The target was an MbcA/ParS/Xre antitoxin family protein from *Pseudoalteromonas*, and the sequence shown may be one domain of it. Antitoxins of this kind neutralize a partner toxin in bacteria. Every structure, contact and outcome below was computed, not measured, so whether any of these designs really binds is unknown.

Target sequence: MTEKNNIKTSSPDFLCVVTSGTLSFKSSHLDEIKLIREGIKAEGVLELAKSLNWSIDYTAKALGTTSRTLRFFKNKPLNQKLSENAIEIARLSSFGIEYFNSIEAWGEWLNRPSFHFNALPPYCFLQSIRGRYLIKYIIQKLRFGFTA

Starting binder, a 75-residue minibinder: GPTPKERKLQRQIRRAQKNAEVYRKEAEEAEEEARRTGDPKVARKAQFDRAMHELFLMLVTILEGMLAEAERARQ

Modelled complex:
């Protein structure tokens, strides 16, 4: 855990959290594809939510599902779409926390209406592949500027 | 008819389209001026305006996808 320079990077491995230890950021893409096809359990999603300080309702909306579905599938695999969304939100959150330097700042940024998101909170875009691409794109532009 | 969610998305799409058009016009004007003057400050403004135009076009596409999804869910 203790890599050199940056104690603020000691946040959890969110991929490990959401997959209940099955994957980590060191896992191969093939291992990830296999798990997505099998389905992650909703309990891993609930642990991710706890780590991010997100309510069950907030997390369900970010995944594009309902709290009822997450509770129903607590001990069962989620479908492939929801499993992939959960893994990608875990990756995106690691990326966002790296930029914003804390779980709290990441959450605050996600909830704050932003001109770059058409005056909507970035949170509204978490549930889709293109929405998550836009979030990552905007964070990179905030980091490096909007000009090529 | 359209739900409140769908109406909100329709308004958001119109807003994003307006912003895309504003930045398209700004980019074209700044690009033309940069060509005429060679001024690097104007060239940087042109690049920024073009990037913002492209961003709002991306937003239109995403919001249209959300609207289509909401319409399908209503069926």

The site on the target combined a loop, F115 to L120, with a helical stretch running from C124 to K141, plus F146 near the chain's end. Much of it was greasy or aromatic: F115, F117, F125, L134, Y137, I138 and F146. Polar N118 sat in the loop, and positively charged R130 and K141 lay on the helical side. The binder met this surface with two helices. From helix 1, Q12 hydrogen-bonded to target N118 through both its backbone and its side chain, and R15 lay against the same residue. Helix 2 supplied most of the greasy contact, through F48, M52, L55, F56, M58, L59, I62 and M66, while T61 rested on target R130.

The first mutant carried one change in helix 2, L55→M. It was computed to be unfavorable, by a plain margin, so the starting design remained the running best. L55 had lain against target H116 and I138, and M55 touched the same two residues, so the contacts alone don't explain the drop. One possible reason is that methionine's unbranched, more flexible chain pays more to be held still.

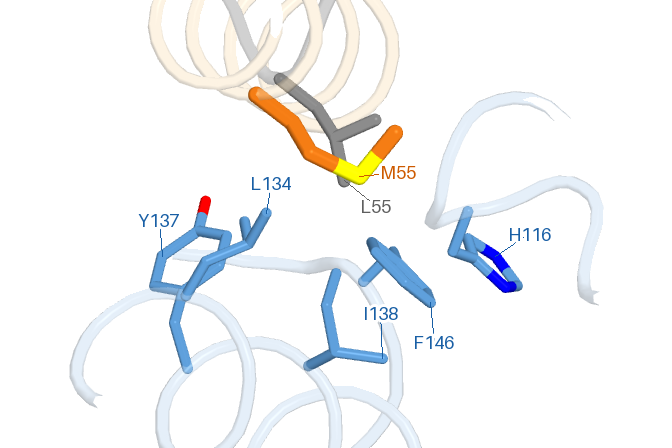
The L55→M change, with the old side chain in gray, the new one in orange and target residues H116, L134, Y137, I138 and F146 in blue. The close-ups each come from a single predicted structure, whose polar contacts are dashed; the text goes by what most predictions agree on, which may be fewer bonds.

Next came F48→Y, also in helix 2. Predicted affinity increased plainly, and Y48 was carried forward in a new running best. Both the old phenylalanine and the new tyrosine packed against target F146, so the listed contacts don't account for the gain. Tyrosine keeps the aromatic ring and adds a hydroxyl, which would suit a spot partly open to water, though that is an inference.

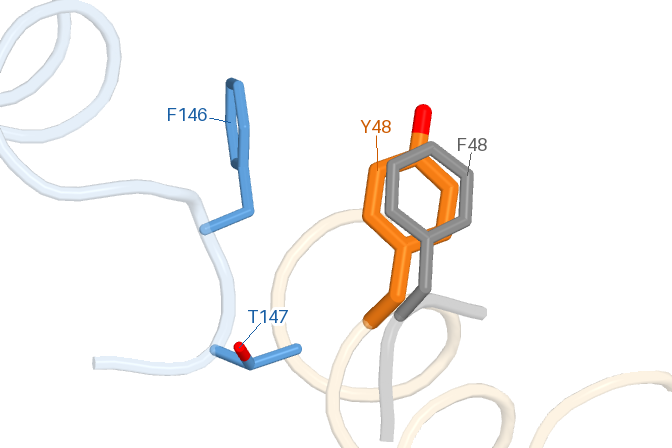
The F48→Y change near target residues F146 and T147.

The L59→W mutant put a much larger side chain in the middle of helix 2. It was predicted to bind far more weakly, and L59 was kept. In the running best, L59 nestled among target F117, N118, F125 and L134. With W59, the model could no longer place the binder dependably on the site, so there were no new contacts to compare. The likeliest reading is that this pocket has no room for tryptophan's bulk.

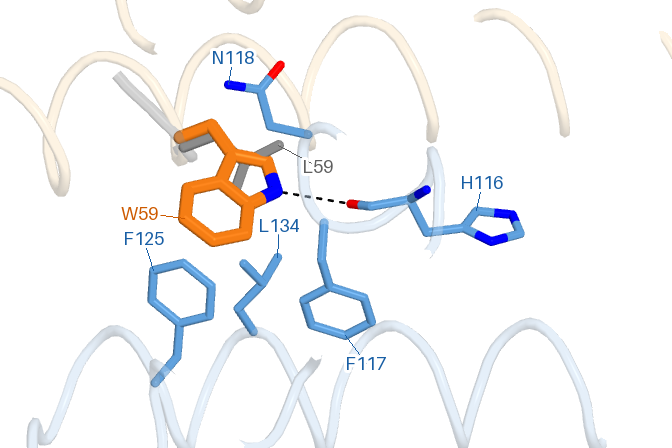
The L59→W change near target residues H116, F117, N118, F125 and L134.

T61→E introduced a negative charge further along helix 2. Its predicted affinity was essentially unchanged, so the running best stayed as it was, with T61. The threonine had only packed against target R130, whereas E61 formed a salt bridge with it. Opposite charges attract, but both must shed water to meet, and that cost may have cancelled the benefit.

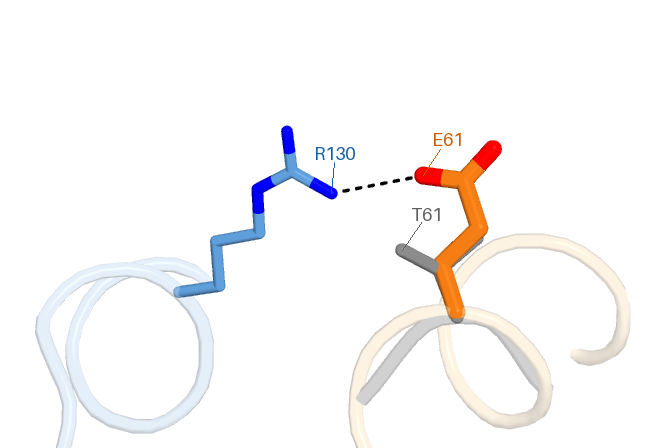
The T61→E change beside target residue R130.

Another mutant returned to position 55, this time with L55→Y. The modelled interface deteriorated badly, and L55 stayed. The leucine's contacts with target H116 and I138 could not be compared with the tyrosine's, because the binder no longer settled into a trustworthy pose. Tyrosine is bulkier than leucine and carries a polar hydroxyl, so it may simply have been too large for the space.

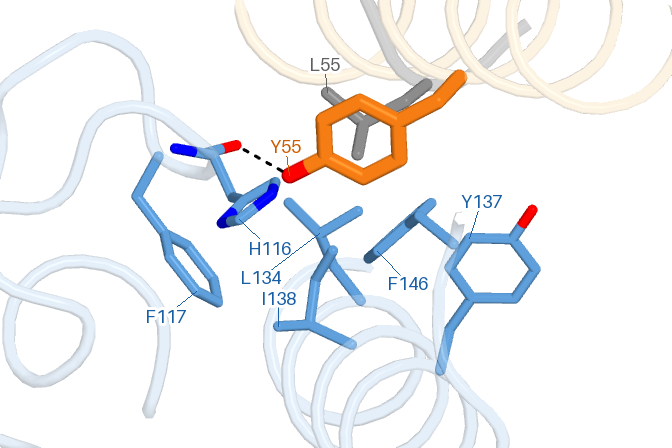
The L55→Y change near target residues H116, F117, L134, Y137, I138 and F146.

Two changes were then made together: R15→M in helix 1 and Q47→N at the start of helix 2. The pair was predicted to bind about as tightly as the running best, and neither was carried forward. R15 had packed on target N118 and hydrogen-bonded to its backbone; M15 kept the packing but lost the hydrogen bond. Q47 had rested on target T147, which the shorter N47 scarcely reached. Either these contacts counted for little in the prediction, or gains and losses balanced out.

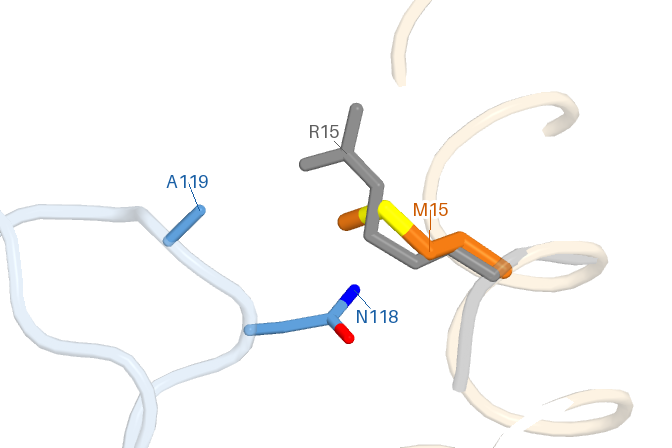
The R15→M change near target residues N118 and A119.

The following mutant combined R15→N with E26→F, both in helix 1. Together they were computed to be unfavorable, by a plain margin, and both were dropped. N15 exchanged the arginine's packing and backbone hydrogen bond for a different hydrogen bond to target N118. Position 26 had no steady contact with the target before or after. A greasy phenylalanine left facing water could be part of the cost, but the two changes weren't tested apart.

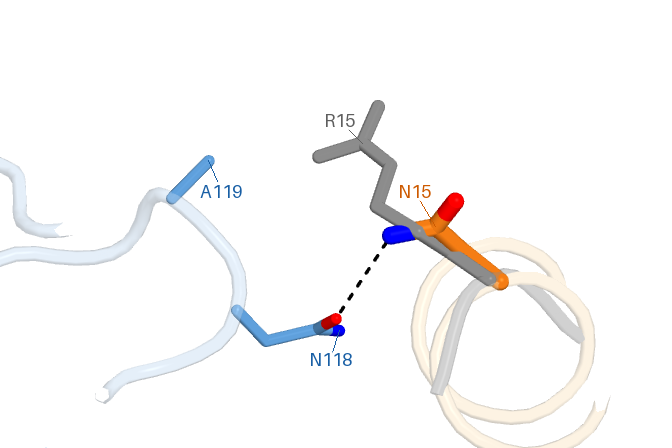
The R15→N change near target residues N118 and A119.

F56→Y added a single hydroxyl to a helix 2 ring. Predicted affinity decreased plainly, so F56 remained. This happened even though the contact list grew. F56 had packed on target F115; Y56 did so too, touched N118 and hydrogen-bonded to the backbone of F115. Elsewhere, binder Y23 reached F115 and A51 reached F146. The hydroxyl may have cost more to bury among greasy groups than its hydrogen bond repaid.

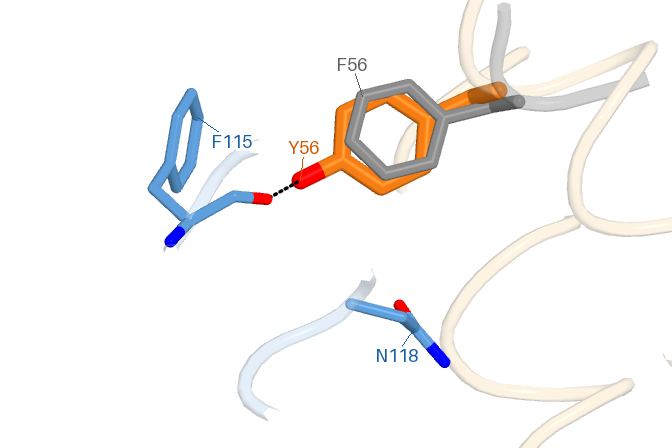
The F56→Y change near target residues F115 and N118.

Q47→K and L55→V arrived together, both in helix 2. The modelled interface improved plainly, and the two became part of the running best. K47 packed on target T147, as Q47 had. V55 kept its contact with I138 but traded H116 for Y137. Nearby, binder E54 now hydrogen-bonded to Y137, while Y23 touched F115 and A51 touched F146. Valine is smaller and stiffer than leucine, which might suit a tight spot, but the pair can't be credited separately.

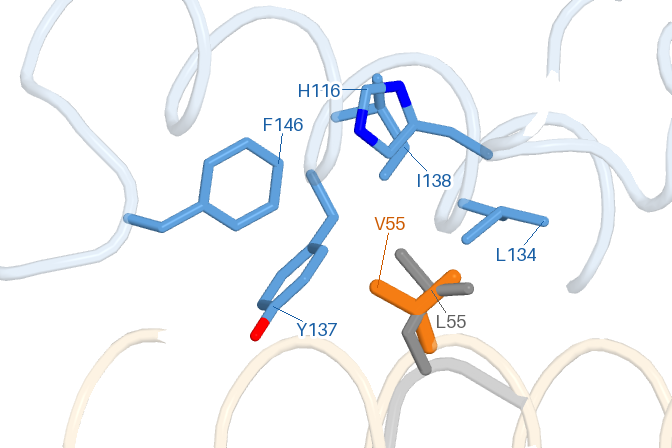
The L55→V change near target residues H116, L134, Y137, I138 and F146.

Four changes came next: Q12→M in helix 1, and K47→F, A51→Q and L59→N in helix 2. This mutant was predicted to bind far more weakly, and all four were discarded. M12 kept its backbone hydrogen bond to target N118 but lost the one made by the glutamine side chain. F47 gave up T147 for a glancing touch on F146, while Q51 still packed on F146. N59 hydrogen-bonded to the backbone of H116 but kept only F117 from the leucine's four packing partners. Placing a polar side chain in that greasy pocket is a plausible cause, though the combination hides each change's share.

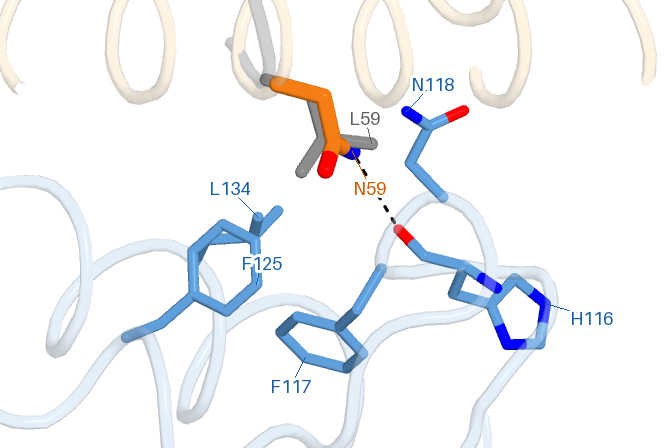
The L59→N change near target residues H116, F117, N118, F125 and L134.

Another set of four lay entirely in helix 2: A51→Y, T61→E, I62→V and G65→D. Predicted affinity increased plainly, and all four entered the running best. Where A51 had touched only target F146, Y51 also reached H116, Y137 and K141. E61 and D65 each formed a salt bridge with R130. V62 kept F125, R130 and G131 but let go of L134. There were losses too: R15's hydrogen bond to the backbone of N118, R44's contact with T147 and M52's with F146. Wider aromatic contact and added negative charge near R130 both fit the gain, but the set doesn't show which mattered.

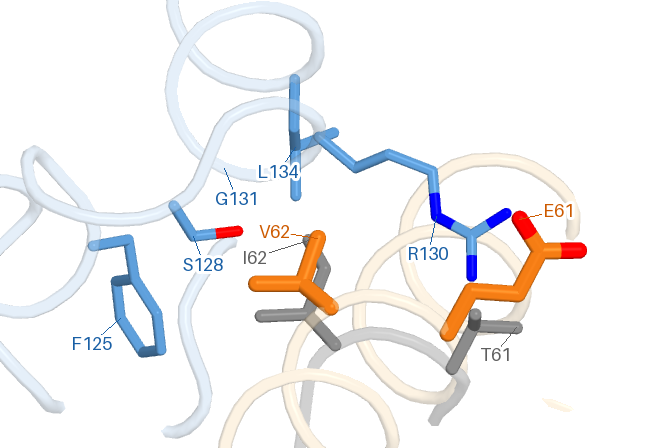
The I62→V and T61→E changes near target residues F125, S128, R130, G131 and L134.

A16→K was a single change in helix 1. It was computed to be strongly unfavorable, and A16 was retained. The alanine had only grazed target N118, whereas K16 packed on it and hydrogen-bonded to it. Y51 also gained a hydrogen bond to the backbone of T147, and D65 packed on R130. Against that, Q12 lost its backbone hydrogen bond to N118, R15 no longer touched N118, and Y23 no longer touched F115. The long lysine may have crowded the helix away from contacts that alanine had allowed.

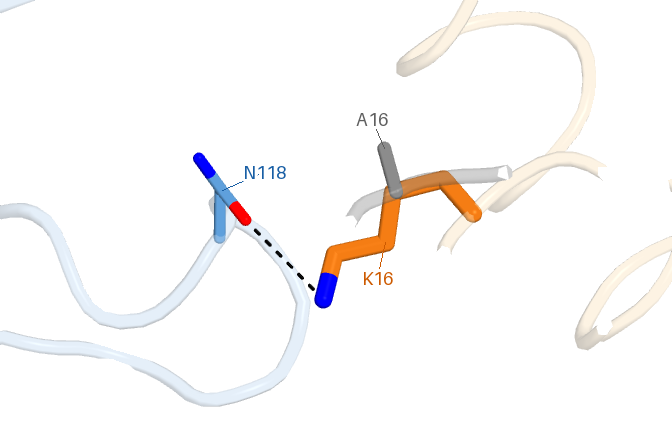
The A16→K change beside target residue N118.

The next mutant joined Q12→M in helix 1 to F56→Y, M58→S and D65→L in helix 2. Its predicted affinity fell by a large margin, and none of the four was kept. In the running best, Q12 held target N118 with two hydrogen bonds, F56 packed on F115, M58 covered Y133, L134 and Y137, and D65 paired with R130. The mutant had no reliable pose, so its contacts couldn't be read. Swapping greasy M58 for small, polar serine and removing D65's charge could both have hurt, but nothing here separates them.

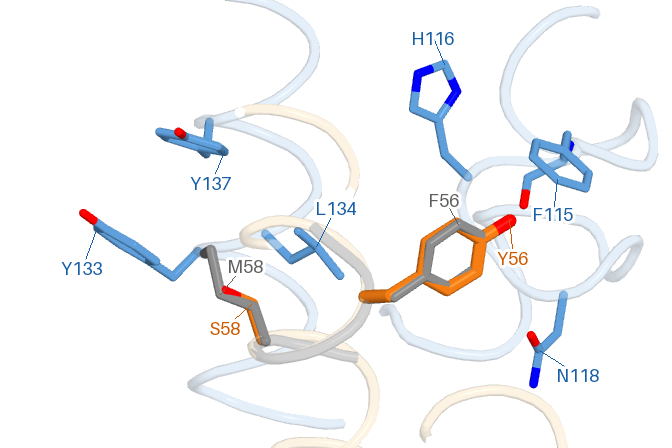
The M58→S and F56→Y changes, laid onto the earlier design's pose, near target residues F115, H116, N118, Y133, L134 and Y137.

K47→I replaced a charged side chain with a greasy one at the start of helix 2. The mutant was predicted to bind about as well as the running best, which kept K47. There, the lysine made only passing contact with target F146. I47 packed on F146 properly, but neighboring Y48 lost its own contact with that ring. One greasy contact seems to have replaced another, which would fit the level result.

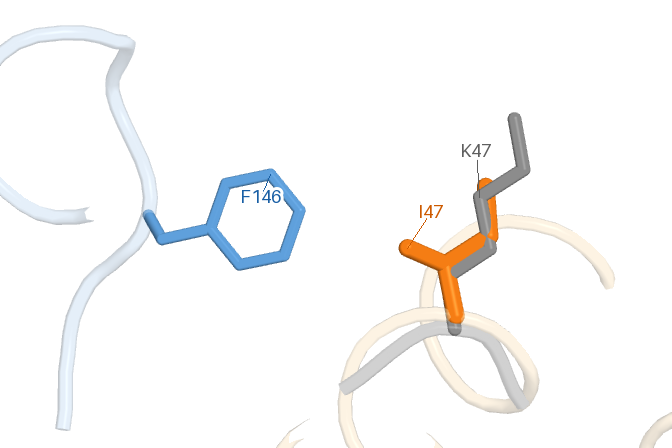
The K47→I change beside target residue F146.

Four helix 2 changes followed: K47→Y, Y48→N, F56→L and E61→D. Taken together they left predicted affinity much the same, so none was adopted. Y47 took over the packing on target F146 as N48 nearly lost it. L56 moved from F115 to N118, and D61 kept the salt bridge with R130 while also packing on it. N19 gained a hydrogen bond to N118 and M66 a contact with Q127, but Q12 lost both hydrogen bonds to N118 and R15 its packing there. The tie may reflect gains offsetting losses, and it doesn't show that each change was harmless.

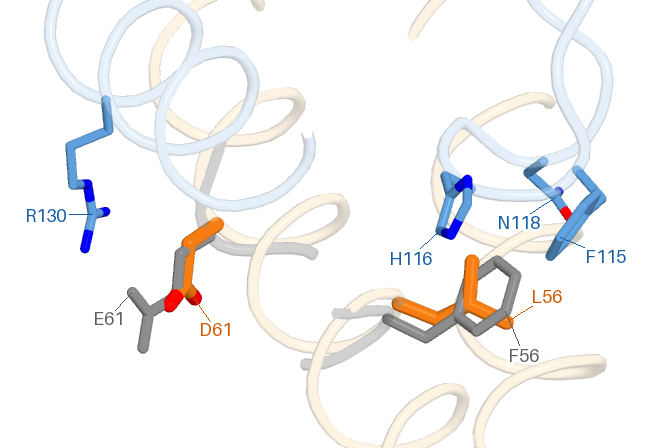
The F56→L and E61→D changes near target residues F115, H116, N118 and R130.

Next, Q12→M and A16→R in helix 1 were combined with L59→F and V62→T in helix 2. The modelled interface deteriorated severely, and the running best kept its original residues at all four positions. Before the changes, Q12 was bonded to target N118, A16 barely met it, L59 filled the space among F117, N118, F125 and L134, and V62 packed on F125, R130 and G131. Afterward no pose could be trusted. Larger side chains at 16 and 59 may have been hard to fit, but the blame can't be divided.

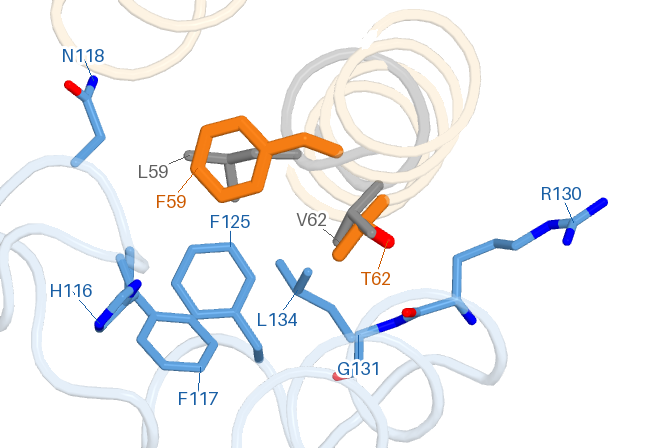
The L59→F and V62→T changes near target residues H116, F117, N118, F125, R130, G131 and L134.

A16→E and Y23→W in helix 1 were then tried with Y48→F and D65→E in helix 2. This mutant was predicted to bind much more weakly, and all four changes were left behind. E16 packed on target N118 and hydrogen-bonded to it, but Q12 lost both of its hydrogen bonds there and R15 its packing. W23 lost Y23's contact with F115, and F48 shifted from F146 to T147. E65 kept the salt bridge with R130 and added a hydrogen bond to S128, while Y51 gained one to H116. As with K16, a long side chain at 16 may have pushed its neighbors off N118, though three other changes were present.

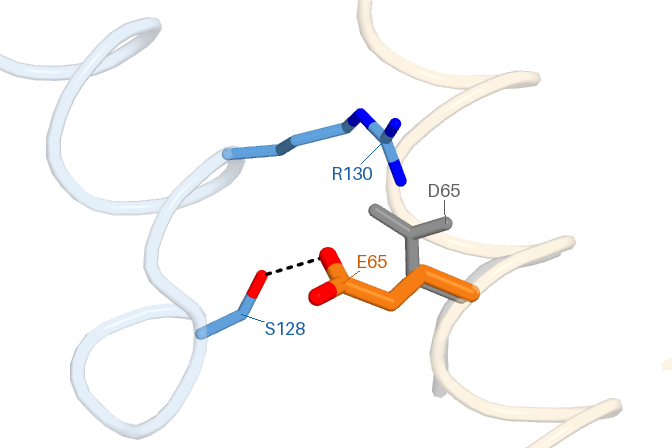
The D65→E change near target residues S128 and R130.

The mutant after that paired K8→E with R15→E, both in helix 1. Its predicted affinity was about level with the running best, and neither change was taken up. Position 8 had no steady contact with the target in either version, and E15 packed on target N118 much as R15 had. Reversing the charge at these two positions made no clear difference, perhaps because neither faced a charged partner.

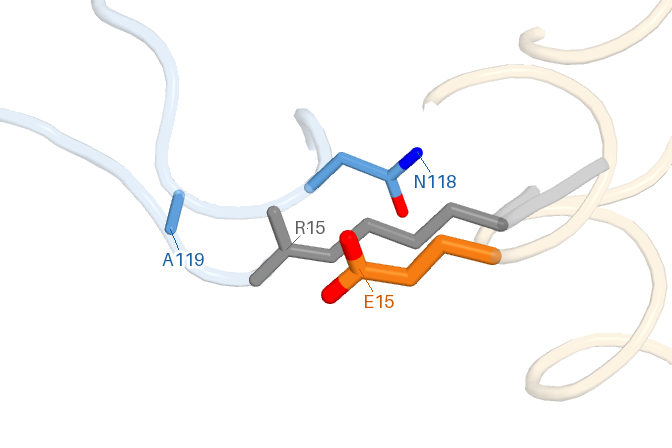
The R15→E change near target residues N118 and A119.

That was the last mutant, so the overall best was the design reached with A51→Y, T61→E, I62→V and G65→D, on top of F48→Y, Q47→K and L55→V. It was predicted to bind far more tightly than the starting design, with a confidently modelled interface.

Final binder: GPTPKERKLQRQIRRAQKNAEVYRKEAEEAEEEARRTGDPKVARKAKYDRYMHEVFLMLVEVLEDMLAEAERARQ

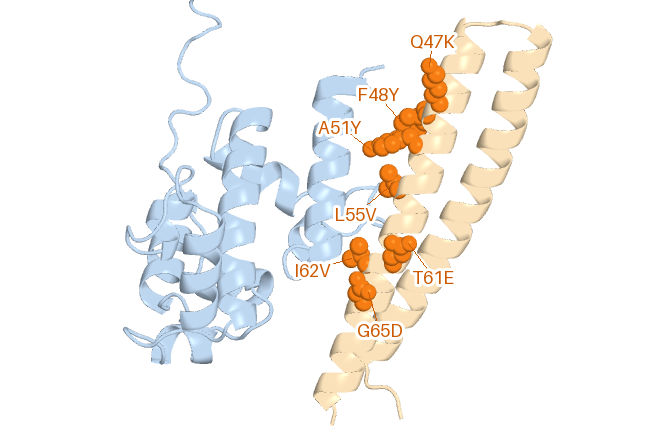
The whole final complex, with the target in pale blue, the binder in pale orange and the side chains that differ from the start as orange spheres.

What the predictions favor for this target is a helix that fills its greasy groove with side chains of the right size, flanked by negative charge. Position 59 sits at the center, among target F117, N118, F125 and L134, and leucine served best there: tryptophan alone was strongly unfavorable, and asparagine and phenylalanine appeared only in sets that fell far. Position 55, against H116 and I138, wants something compact. Valine came in with an improvement, though alongside K47, while methionine and especially tyrosine did worse. At 56, next to F115, a greasy side chain without a hydroxyl is the safer choice; M58 and V62 also supply greasy contact, but their replacements were tested only in groups.

Toward F146, an aromatic side chain at 51 can reach H116, Y137 and K141 as well, and tyrosine at 48 was preferred to phenylalanine when tested alone. Near R130, acids at 61 and 65 make salt bridges. E61 alone brought no gain, so the benefit of the pair remains tied to the set it arrived in. In the final model, E69 also paired with target K81.

On helix 1, position 16 should stay small: lysine alone was very unfavorable, and arginine and glutamate appeared only in mutants that did far worse. Q12's hydrogen bonds to N118 look worth keeping, since every set containing Q12→M fell sharply, but one mutant lost those bonds in the model and still tied. Positions 15 and 47 were more forgiving, tolerating several kinds of side chain. Above all, the predictions warn against bulk or polarity in the central groove, and against counting contacts as proof of better binding: Y56 and K16 both gained hydrogen bonds and still did worse.